# Substitutions in a minibinder against coactosin-like protein

A leucine set among small alanines marks one end of a helical site on coactosin-like protein from Plakobranchidae. The site also takes in lysine and arginine side chains and the protein's N-terminus. The binder is a helical miniprotein of 82 residues.

Target sequence: MPTTVDKDAISPLYEAVRDDGNELTWLTVRRDGGDLVVDSSGTEYDEFLACLKEDECRFGYVRVTTGDEMSKRAKFAFITWSAPSAGALKRAQLSVDKTALKNVIKSFAVELLTDDKADLSLENVSALVRKAGGANYGTG

Starting binder sequence: QSYYLLKNMSDEDLYEALYYLIEALEEYADESKKDKEMREKLKKMAEKIKKAIKNNEQERYVELVIEAVRLLIEYLRKKENQ

A model of the two together, with the target as the first chain:
């Protein structure tokens, strides 16, 4: 069961989302055959949510700005979308694929696995990031 | 490659994968009414995983993920050829 990661495409987008000078705030990743590949990227959180389809699993990496007006900080969330209409084998594969992707997307404050878009409201994700206090859940 | 990657999984991610694999194995066993041999293989694999989890045999989890996935791929290939 090999999983390869298209790091030549994913790594530059990951770095762009982390870059304070770049307008990108999110990227998504999907499985294509045996590979994890870029699905989409953008600047608006609602567009990120629109990428999460009921029958297609995805990973997301999102930039969230927290703090008050004088000390705003960018924090990052690693999101696993376990699509509610996807079959159990695909959901198991998604759980396995996380490890492969985390070798490329190494730095984030929180990780969230969900099958319900209500869990992914910007308010909820921001609260999770703030509560984590800068903890690093990546393996790097 | 796959084996090495699976060995680096966190315990929580590995347990999660095993949980979904049990569900898939049982679902496909129910679909395999006419193929009694495949149905038994799927059921046995699901029970093997359940037993390992119950007995906390964590050292076997990676091996079990690999075995279960190979069996599910075998099932899907057979289904496509019918």
């Amino acid at each position: 069961m090999p999983t390869t990661v298209d790091k030549d495409a994913i790594s530059p987008l990951y770095e762009a989302v982390r870059d304070d000078g770049n307008e990108l705030t999110w990227l998504t990743v999907r499985r294509d055959g045996g590979d994890l590949v870029v699905d989409s990227s953008g600047t608006e959180y609602d567009e990120f949510l629109a990428c999460l389809k009921e029958d297609e699993c995805r990973f997301g990496y999102v930039r969230v700005t927290t703090g008050d007006e004088m000390s705003k900080r960018a924090k990052f969330a690693f999101i696993t979308w376990s699509a509610p209409s996807a079959g159990a084998l695909k959901r198991a594969q998604l759980s396995v694929d996380k490890t492969a992707l985390k070798n490329v997307i190494k730095s984030f404050a929180v990780e969230l696995l969900t099958d319900d878009k209500a869990d992914l409201s910007l308010e909820n994700v921001s609260a999770l990031v703030r509560k984590a206090g800068g903890a690093n859940y990546g393996t790097g | 490659q796959s084996y090495y990657l699976l060995k680096n999984m966190s315990d929580e991610d590995l347990y999660e994968a095993l949980y979904y694999l049990i569900e898939a194995l049982e679902e496909y066993a129910d679909e395999s009414k006419k193929d009694k041999e495949m149905r038994e293989k799927l059921k046995k694999m699901a029970e093997k995983i359940k037993k390992a989890i119950k007995n906390n045999e964590q050292e076997r989890y990676v091996e079990l993920v690999i075995e279960a996935v190979r069996l599910l791929i075998e099932y899907l290939r057979k289904k496509e050829n019918q």

All structures and effects described here come from computation, and none has been measured. Each variant is made from the baseline, the best design up to that point, and compared with it. Substituted residues always belong to the binder, and the residues they contact belong to the target.

## Methionine in place of Glu16

Glu16, on the binder's second helix, hydrogen-bonds to Ser95, forms a salt bridge with Lys98 and rests against Leu113. With methionine in its place, predicted affinity decreases relative to the baseline. The variant has no reliable modelled placement. Methionine can replace neither polar interaction, which may matter in this starting design.

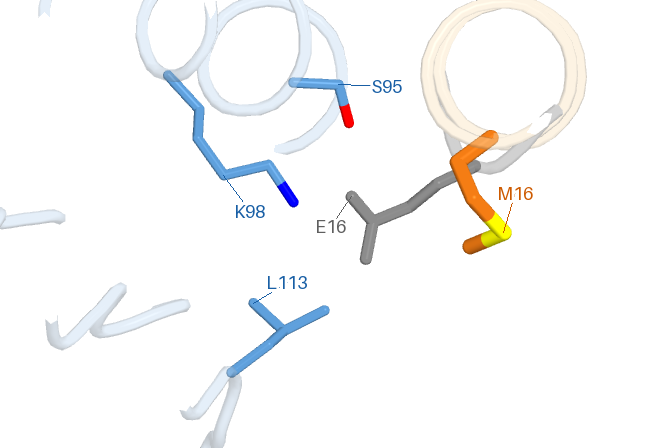
Methionine in place of Glu16 near target Ser95, Lys98 and Leu113, with the old side chain gray, the new one orange and target residues blue. These views use one predicted model apiece and draw its polar contacts as dashes; the description keeps to bonds found in a majority of the models.

## Serine in place of Met9, tryptophan in place of Leu76

Met9, in a binder loop, lies against Val96 and Thr99, while Leu76 on the fourth helix grazes Leu89. What the pair does is reduce predicted binding. The complex becomes uncertain, and either lost nonpolar cover at position 9 or added bulk at position 76 could be responsible.

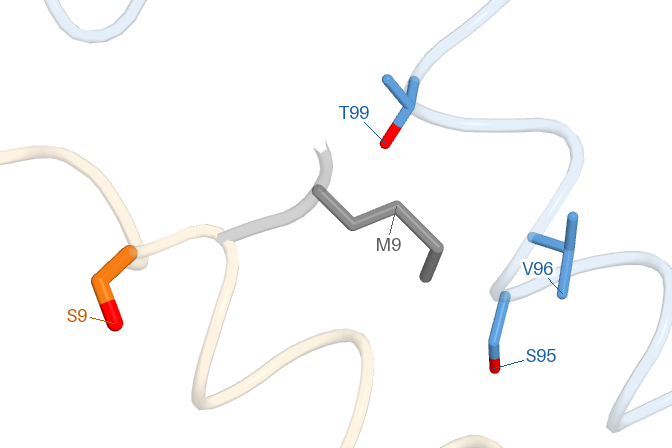
Serine in place of Met9, overlaid on the earlier pose, with target Ser95, Val96 and Thr99.

## Phenylalanine in place of Tyr20, methionine in place of Ala24

Tyr20 covers Arg91 and Ala92, and Ala24 sits against Ala88 and Leu89. Here the substitutions lower predicted binding. No dependable pose emerges. Methionine may be too long for the space alanine occupies, although the loss of the tyrosine hydroxyl could also contribute.

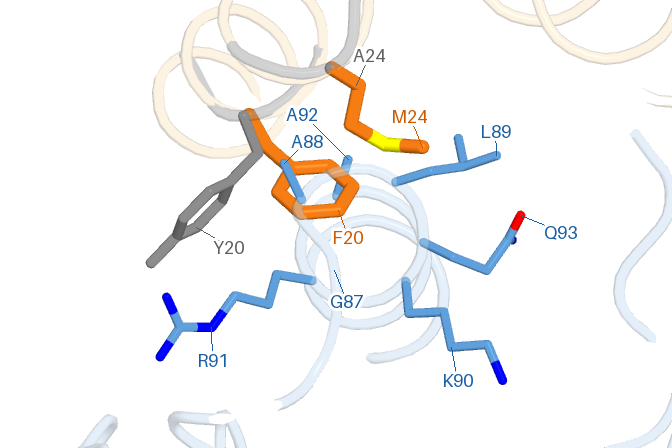
Phenylalanine in place of Tyr20 and methionine in place of Ala24, overlaid on the earlier pose, with target Ala88, Leu89, Arg91 and Ala92.

## Arginine in place of Leu5, asparagine in place of Asp13

Leu5, on the first helix, contacts Thr99 and Ala100. Asp13 forms salt bridges with Lys98 and Lys102, though it also lies near the like-charged Glu111. With both substituted, modelled affinity worsens. The binder's position is unresolved, but both changes make it more positive near the target's lysines, a plausible penalty.

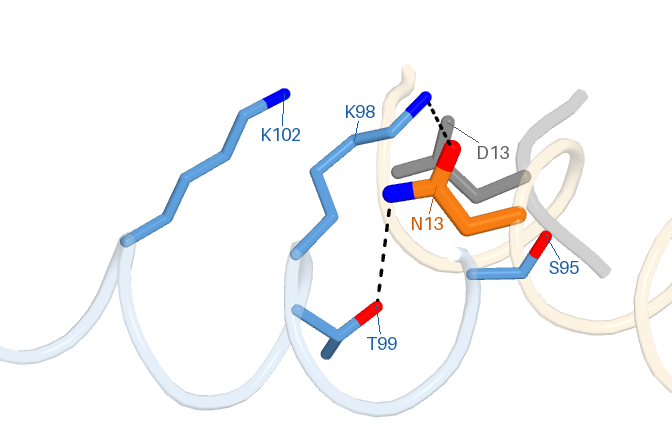
Asparagine in place of Asp13, with target Ser95, Lys98, Thr99 and Lys102.

## Leucine in place of Glu16, tyrosine in place of Leu21, valine in place of Ala24

Glu16 engages Ser95, Lys98 and Leu113, Leu21 meets Ala92, and Ala24 meets Ala88 and Leu89. Under these substitutions, expected affinity moves downward. The model gives no trustworthy arrangement. Lost polar contacts and crowding against the target's alanines are both possible causes.

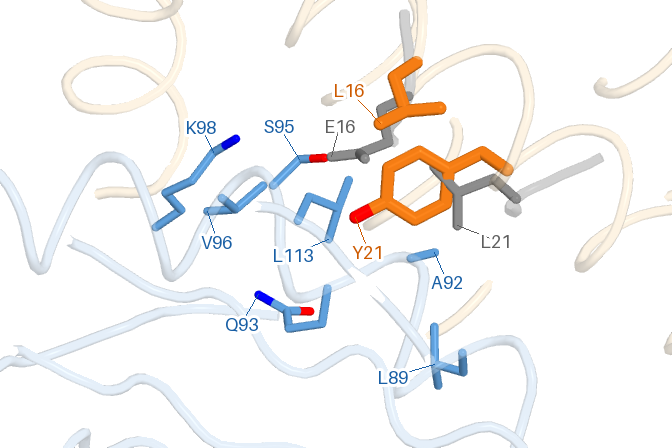
Leucine in place of Glu16 and tyrosine in place of Leu21, with target Ala92, Ser95, Lys98 and Leu113.

## Tyrosine in place of Ile73

Ile73, on the fourth helix, has no consistent contact with the target. Where tyrosine replaces it, predicted affinity is roughly preserved. The pose is too uncertain to show what the ring touches, and the starting design remains the baseline.

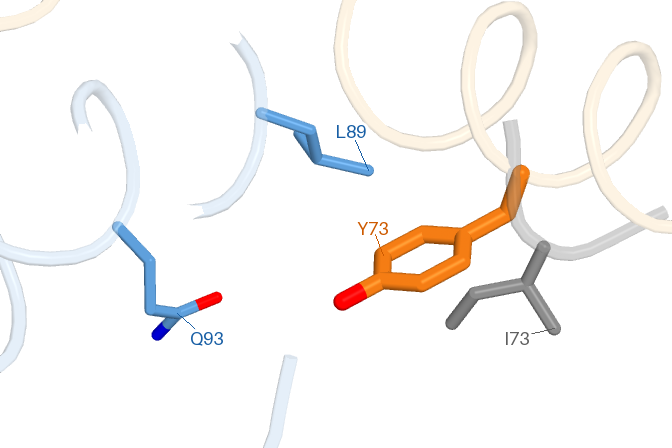
Tyrosine in place of Ile73, with target Leu89 and Gln93.

## Isoleucine in place of Leu6, asparagine in place of Tyr20, leucine in place of Val69

Leu6 contacts Val96, Tyr20 covers Arg91 and Ala92, and Val69 touches Met1. Following these substitutions, predicted affinity increases, and the variant becomes the baseline.

Ile6 keeps the Val96 contact, and Leu69 brushes Met1, Leu89, Gln93 and Val96. Asn20 retains both partners and adds a hydrogen bond to Arg91, which also gains a salt bridge from binder Glu23. Binder Leu5 now reaches Val96 and Met9 reaches Ser95, while Ser2 loses its hydrogen bond to Met1 and Glu16 leaves Ser95. Better polar pairing around Arg91 may explain the gain, but no single substitution can be credited.

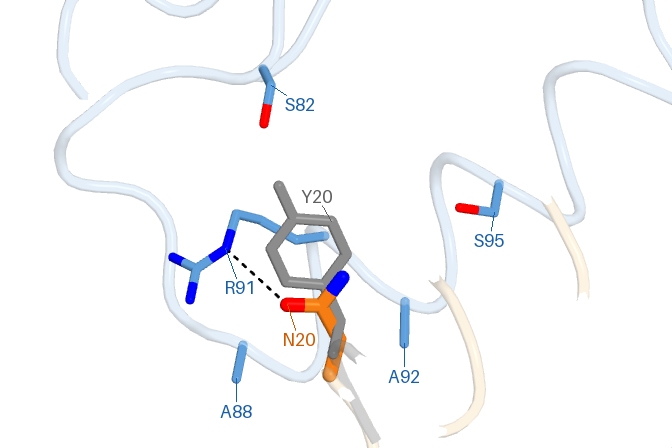
Asparagine in place of Tyr20, with target Ala88, Arg91, Ala92 and Ser95.

## Aspartate in place of Ser2, histidine in place of Tyr4

Ser2 only skims Met1, Pro2 and Thr3, and Tyr4 makes no lasting contact. The effect of the pair is to boost predicted binding, and both are carried forward. Asp2 hydrogen-bonds to the backbone of Thr3, as suits a carboxylate facing an exposed chain end. His4 stays off the interface, so the new bond is the more visible explanation, though it is not tested alone.

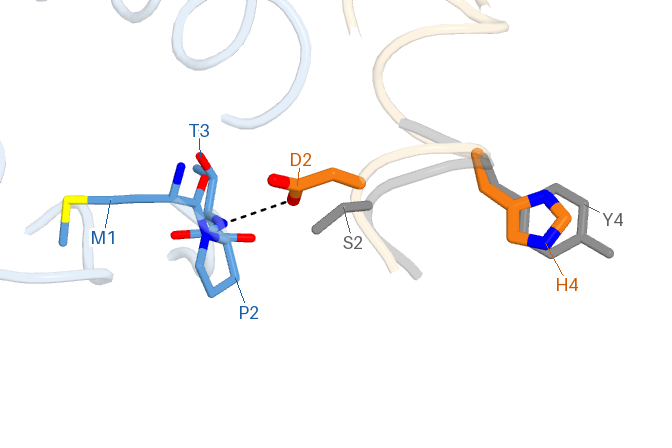
Aspartate in place of Ser2 and histidine in place of Tyr4, with target Met1, Pro2 and Thr3.

## Histidine in place of Asn20, lysine in place of Leu72

Asn20 lies against Arg91 and Ala92, and Leu72 on the fourth helix against Leu89. Here the pair lowers predicted binding sharply. The binder no longer settles into a credible pose. A charge beside the nonpolar Leu89 is probably costly, and histidine may add to the loss.

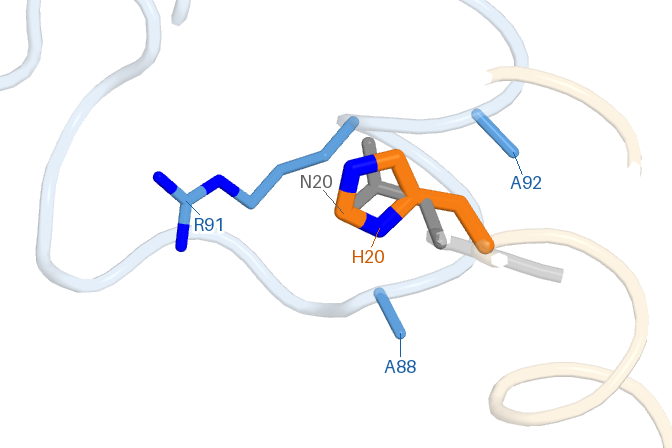
Histidine in place of Asn20, with target Ala88, Arg91 and Ala92.

## Tyrosine in place of Asp2, leucine in place of Ile6, leucine in place of Glu27

Asp2 bonds to the Thr3 backbone, Ile6 contacts Val96, and Glu27 has no regular partner. With all three substituted, computed affinity worsens greatly.

Tyr2 bonds to the Met1 backbone and spreads over Met1, Pro2, Thr3 and Val96. Leu6 still meets Val96, and Leu27 makes no stable contact. However, binder Leu5 and Met9 lose Val96, and Asp13 no longer rests against Lys98. The ring may gain its contacts by displacing more useful ones.

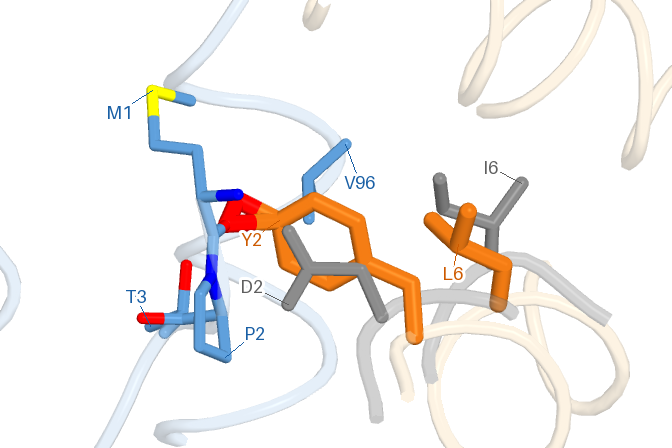
Tyrosine in place of Asp2 and leucine in place of Ile6, with target Met1, Pro2, Thr3 and Val96.

## Isoleucine in place of Val65

Val65, on the fourth helix, makes no persistent target contact. Under this substitution, predicted affinity moves downward. Ile65 is also out of contact, yet the salt bridge from binder Glu23 to Arg91 disappears. The extra methyl group may shift the binder's helices, but the local contacts offer no explanation.

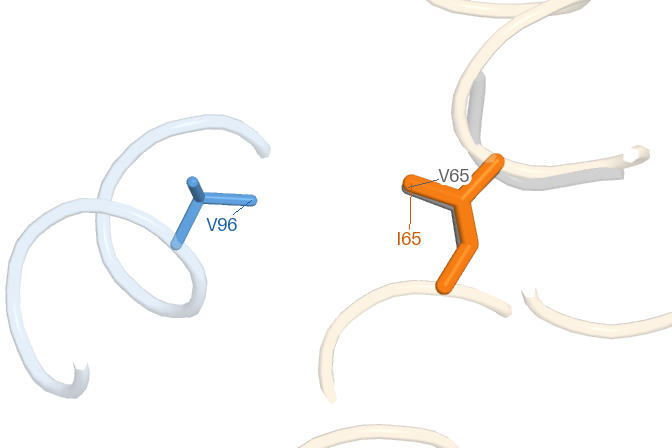
Isoleucine in place of Val65, with target Val96.

## Leucine in place of Asp2, threonine in place of Glu16

Asp2 bonds to the Thr3 backbone, and Glu16 now leans only on Leu113. Where both are replaced, expected affinity is about the same, and the baseline stands. Leu2 lightly touches Met1, and Thr16 grazes Ser95. Neither original contact appears essential here, perhaps because Glu16 has already lost its polar partners.

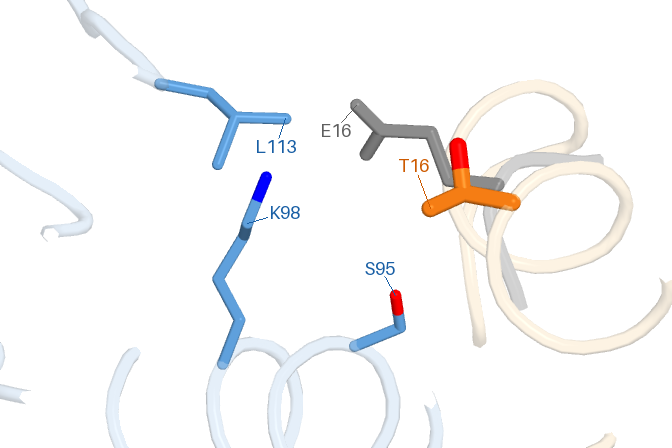
Threonine in place of Glu16, with target Ser95, Lys98 and Leu113.

## Glycine in place of Leu72

Leu72 presses against Leu89. With glycine in its place, predicted affinity decreases steeply. No convincing complex is obtained. Glycine removes the nonpolar contact and tends to destabilize helices, and either effect could account for the loss.

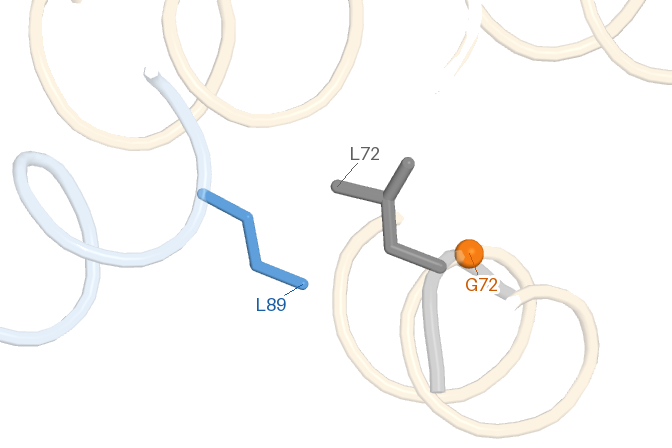
Glycine in place of Leu72, overlaid on the earlier pose, with target Leu89.

## Tyrosine in place of Ile73, on the current baseline

Ile73 now contacts Met1. What tyrosine does in this setting is boost predicted binding by a large margin, and it joins the baseline. Tyr73 keeps Met1, reaches Leu89 and hydrogen-bonds to Gln93, a mixed surface that suits a ring tipped with a hydroxyl. The same substitution made little difference in the starting design, so the intervening changes probably position the fourth helix to use it.

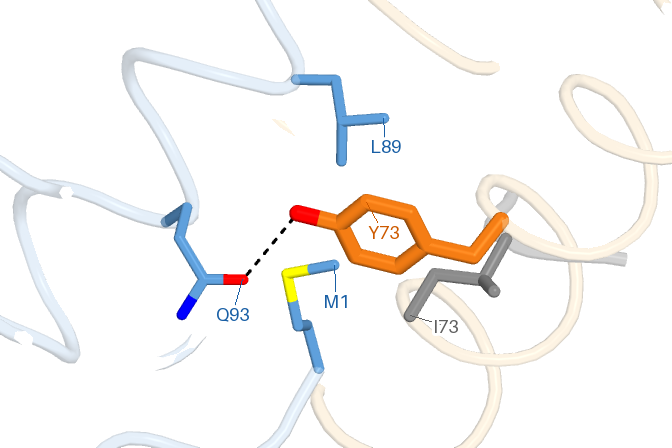
Tyrosine in place of Ile73, with target Met1, Leu89 and Gln93.

## Leucine in place of Asn20, valine in place of Tyr28, leucine in place of Tyr73

Asn20 bonds to Arg91 and touches Ala92, Tyr28 contacts Leu89, and Tyr73 engages Met1, Leu89 and Gln93. Here the substitutions lower predicted binding markedly.

Leu20 keeps only Ala92, Val28 falls out of contact, and Leu73 just brushes Met1. Binder Ala24 also loses Leu89, and Asp13 no longer lies against Lys98. New salt bridges from Asp13 to Lys102 and Glu16 to Lys98, and a Glu27 contact with Ala88, apparently cannot offset the lost hydrogen bonds and the uncovering of Leu89.

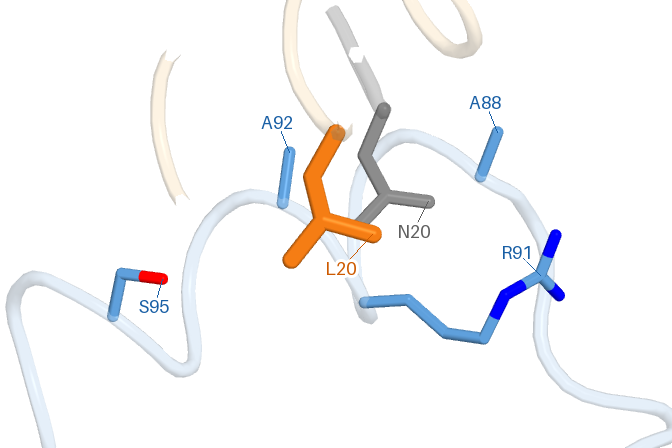
Leucine in place of Asn20, with target Ala88, Arg91, Ala92 and Ser95.

## Tyrosine in place of Leu72

Leu72 sits beside binder Tyr73, and both contact Leu89. With tyrosine at position 72, modelled affinity worsens greatly. Tyr72 still touches Leu89, but Tyr73 no longer does. Together with the glycine and lysine variants, this suggests that the position needs a nonpolar side chain of about leucine's size.

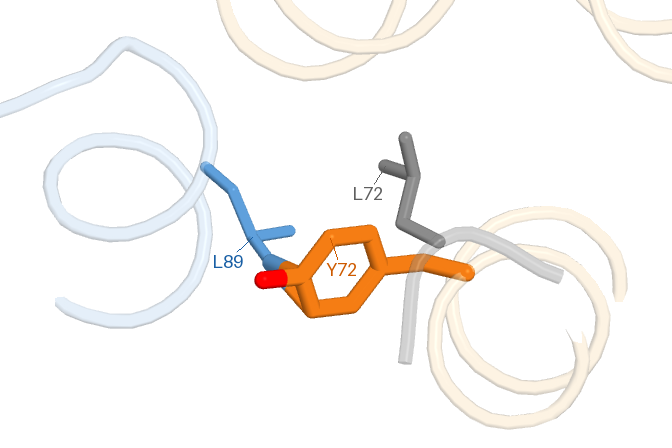
Tyrosine in place of Leu72, with target Leu89.

## Isoleucine in place of Leu76

Leu76 now lies firmly against Leu89. Under the change to isoleucine, predicted affinity moves downward. Ile76 makes only glancing contact, probably because branching nearer the backbone changes its reach.

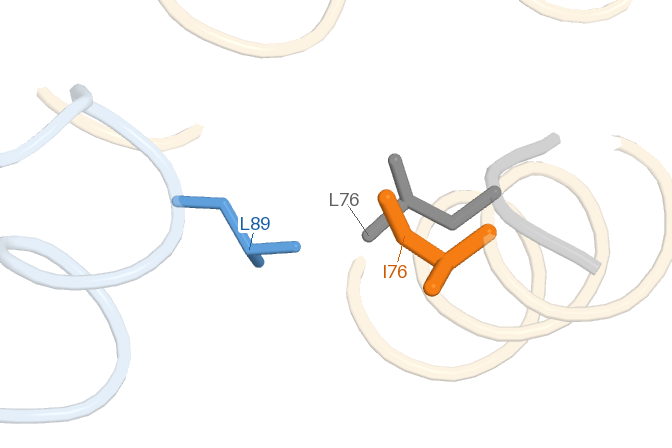
Isoleucine in place of Leu76, with target Leu89.

## Isoleucine in place of Leu5

Leu5 contacts Thr3, Val96, Thr99 and Ala100. Where isoleucine replaces it, predicted affinity climbs, and the substitution is kept. Ile5 has the same partners, so the contacts do not explain the gain, although a closer fit is possible.

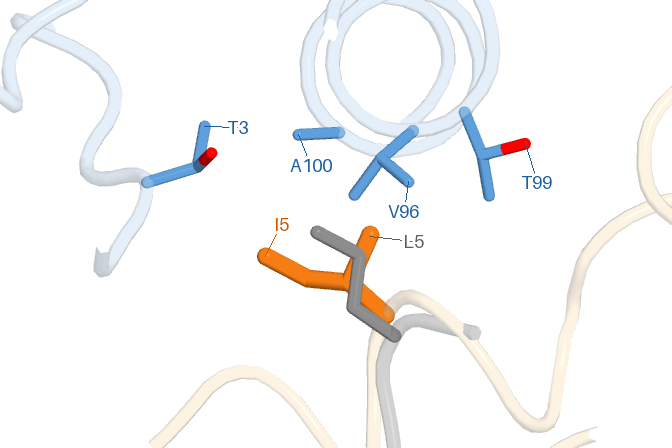
Isoleucine in place of Leu5, with target Thr3, Val96, Thr99 and Ala100.

## The resulting design

The best design carries Asp2, His4, Ile5, Ile6, Asn20, Leu69 and Tyr73. Its predicted binding is far better than that of the starting design, and its interface is modelled with confidence.

Final binder sequence: QDYHIIKNMSDEDLYEALYNLIEALEEYADESKKDKEMREKLKKMAEKIKKAIKNNEQERYVELVIEALRLLYEYLRKKENQ

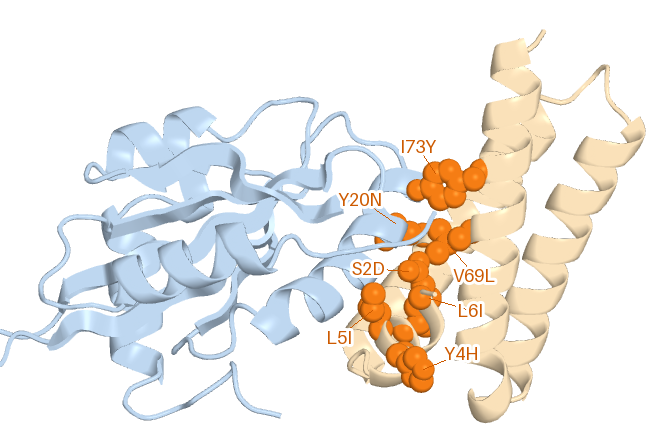
The whole final complex, with the target pale blue, the binder pale orange and side chains that differ from the start as orange spheres.

## What the target wants from a binder

The predictions favor close nonpolar cover of target Leu89, supplied by leucines at binder positions 72 and 76 and a tyrosine at 73 that also bonds to Gln93. Binder Ala24 and Leu21 fit against the neighboring target Ala88 and Ala92. The target patch around Val96, Thr99 and Ala100 suits aliphatic side chains, here Ile5, Ile6 and Met9.

Polar and acidic groups are favored along the edges. Binder Asn20 and Glu23 pair with target Arg91, Asp13 with Lys98, and Asp2 with the Thr3 backbone, although that last bond appears dispensable.

The predictions argue against glycine or tyrosine at binder position 72, and against isoleucine at 65 or 76. On weaker evidence from combined substitutions, they also disfavor larger residues at 21 and 24, a ring at 2, and positive charge facing the target's Leu89 or its lysines.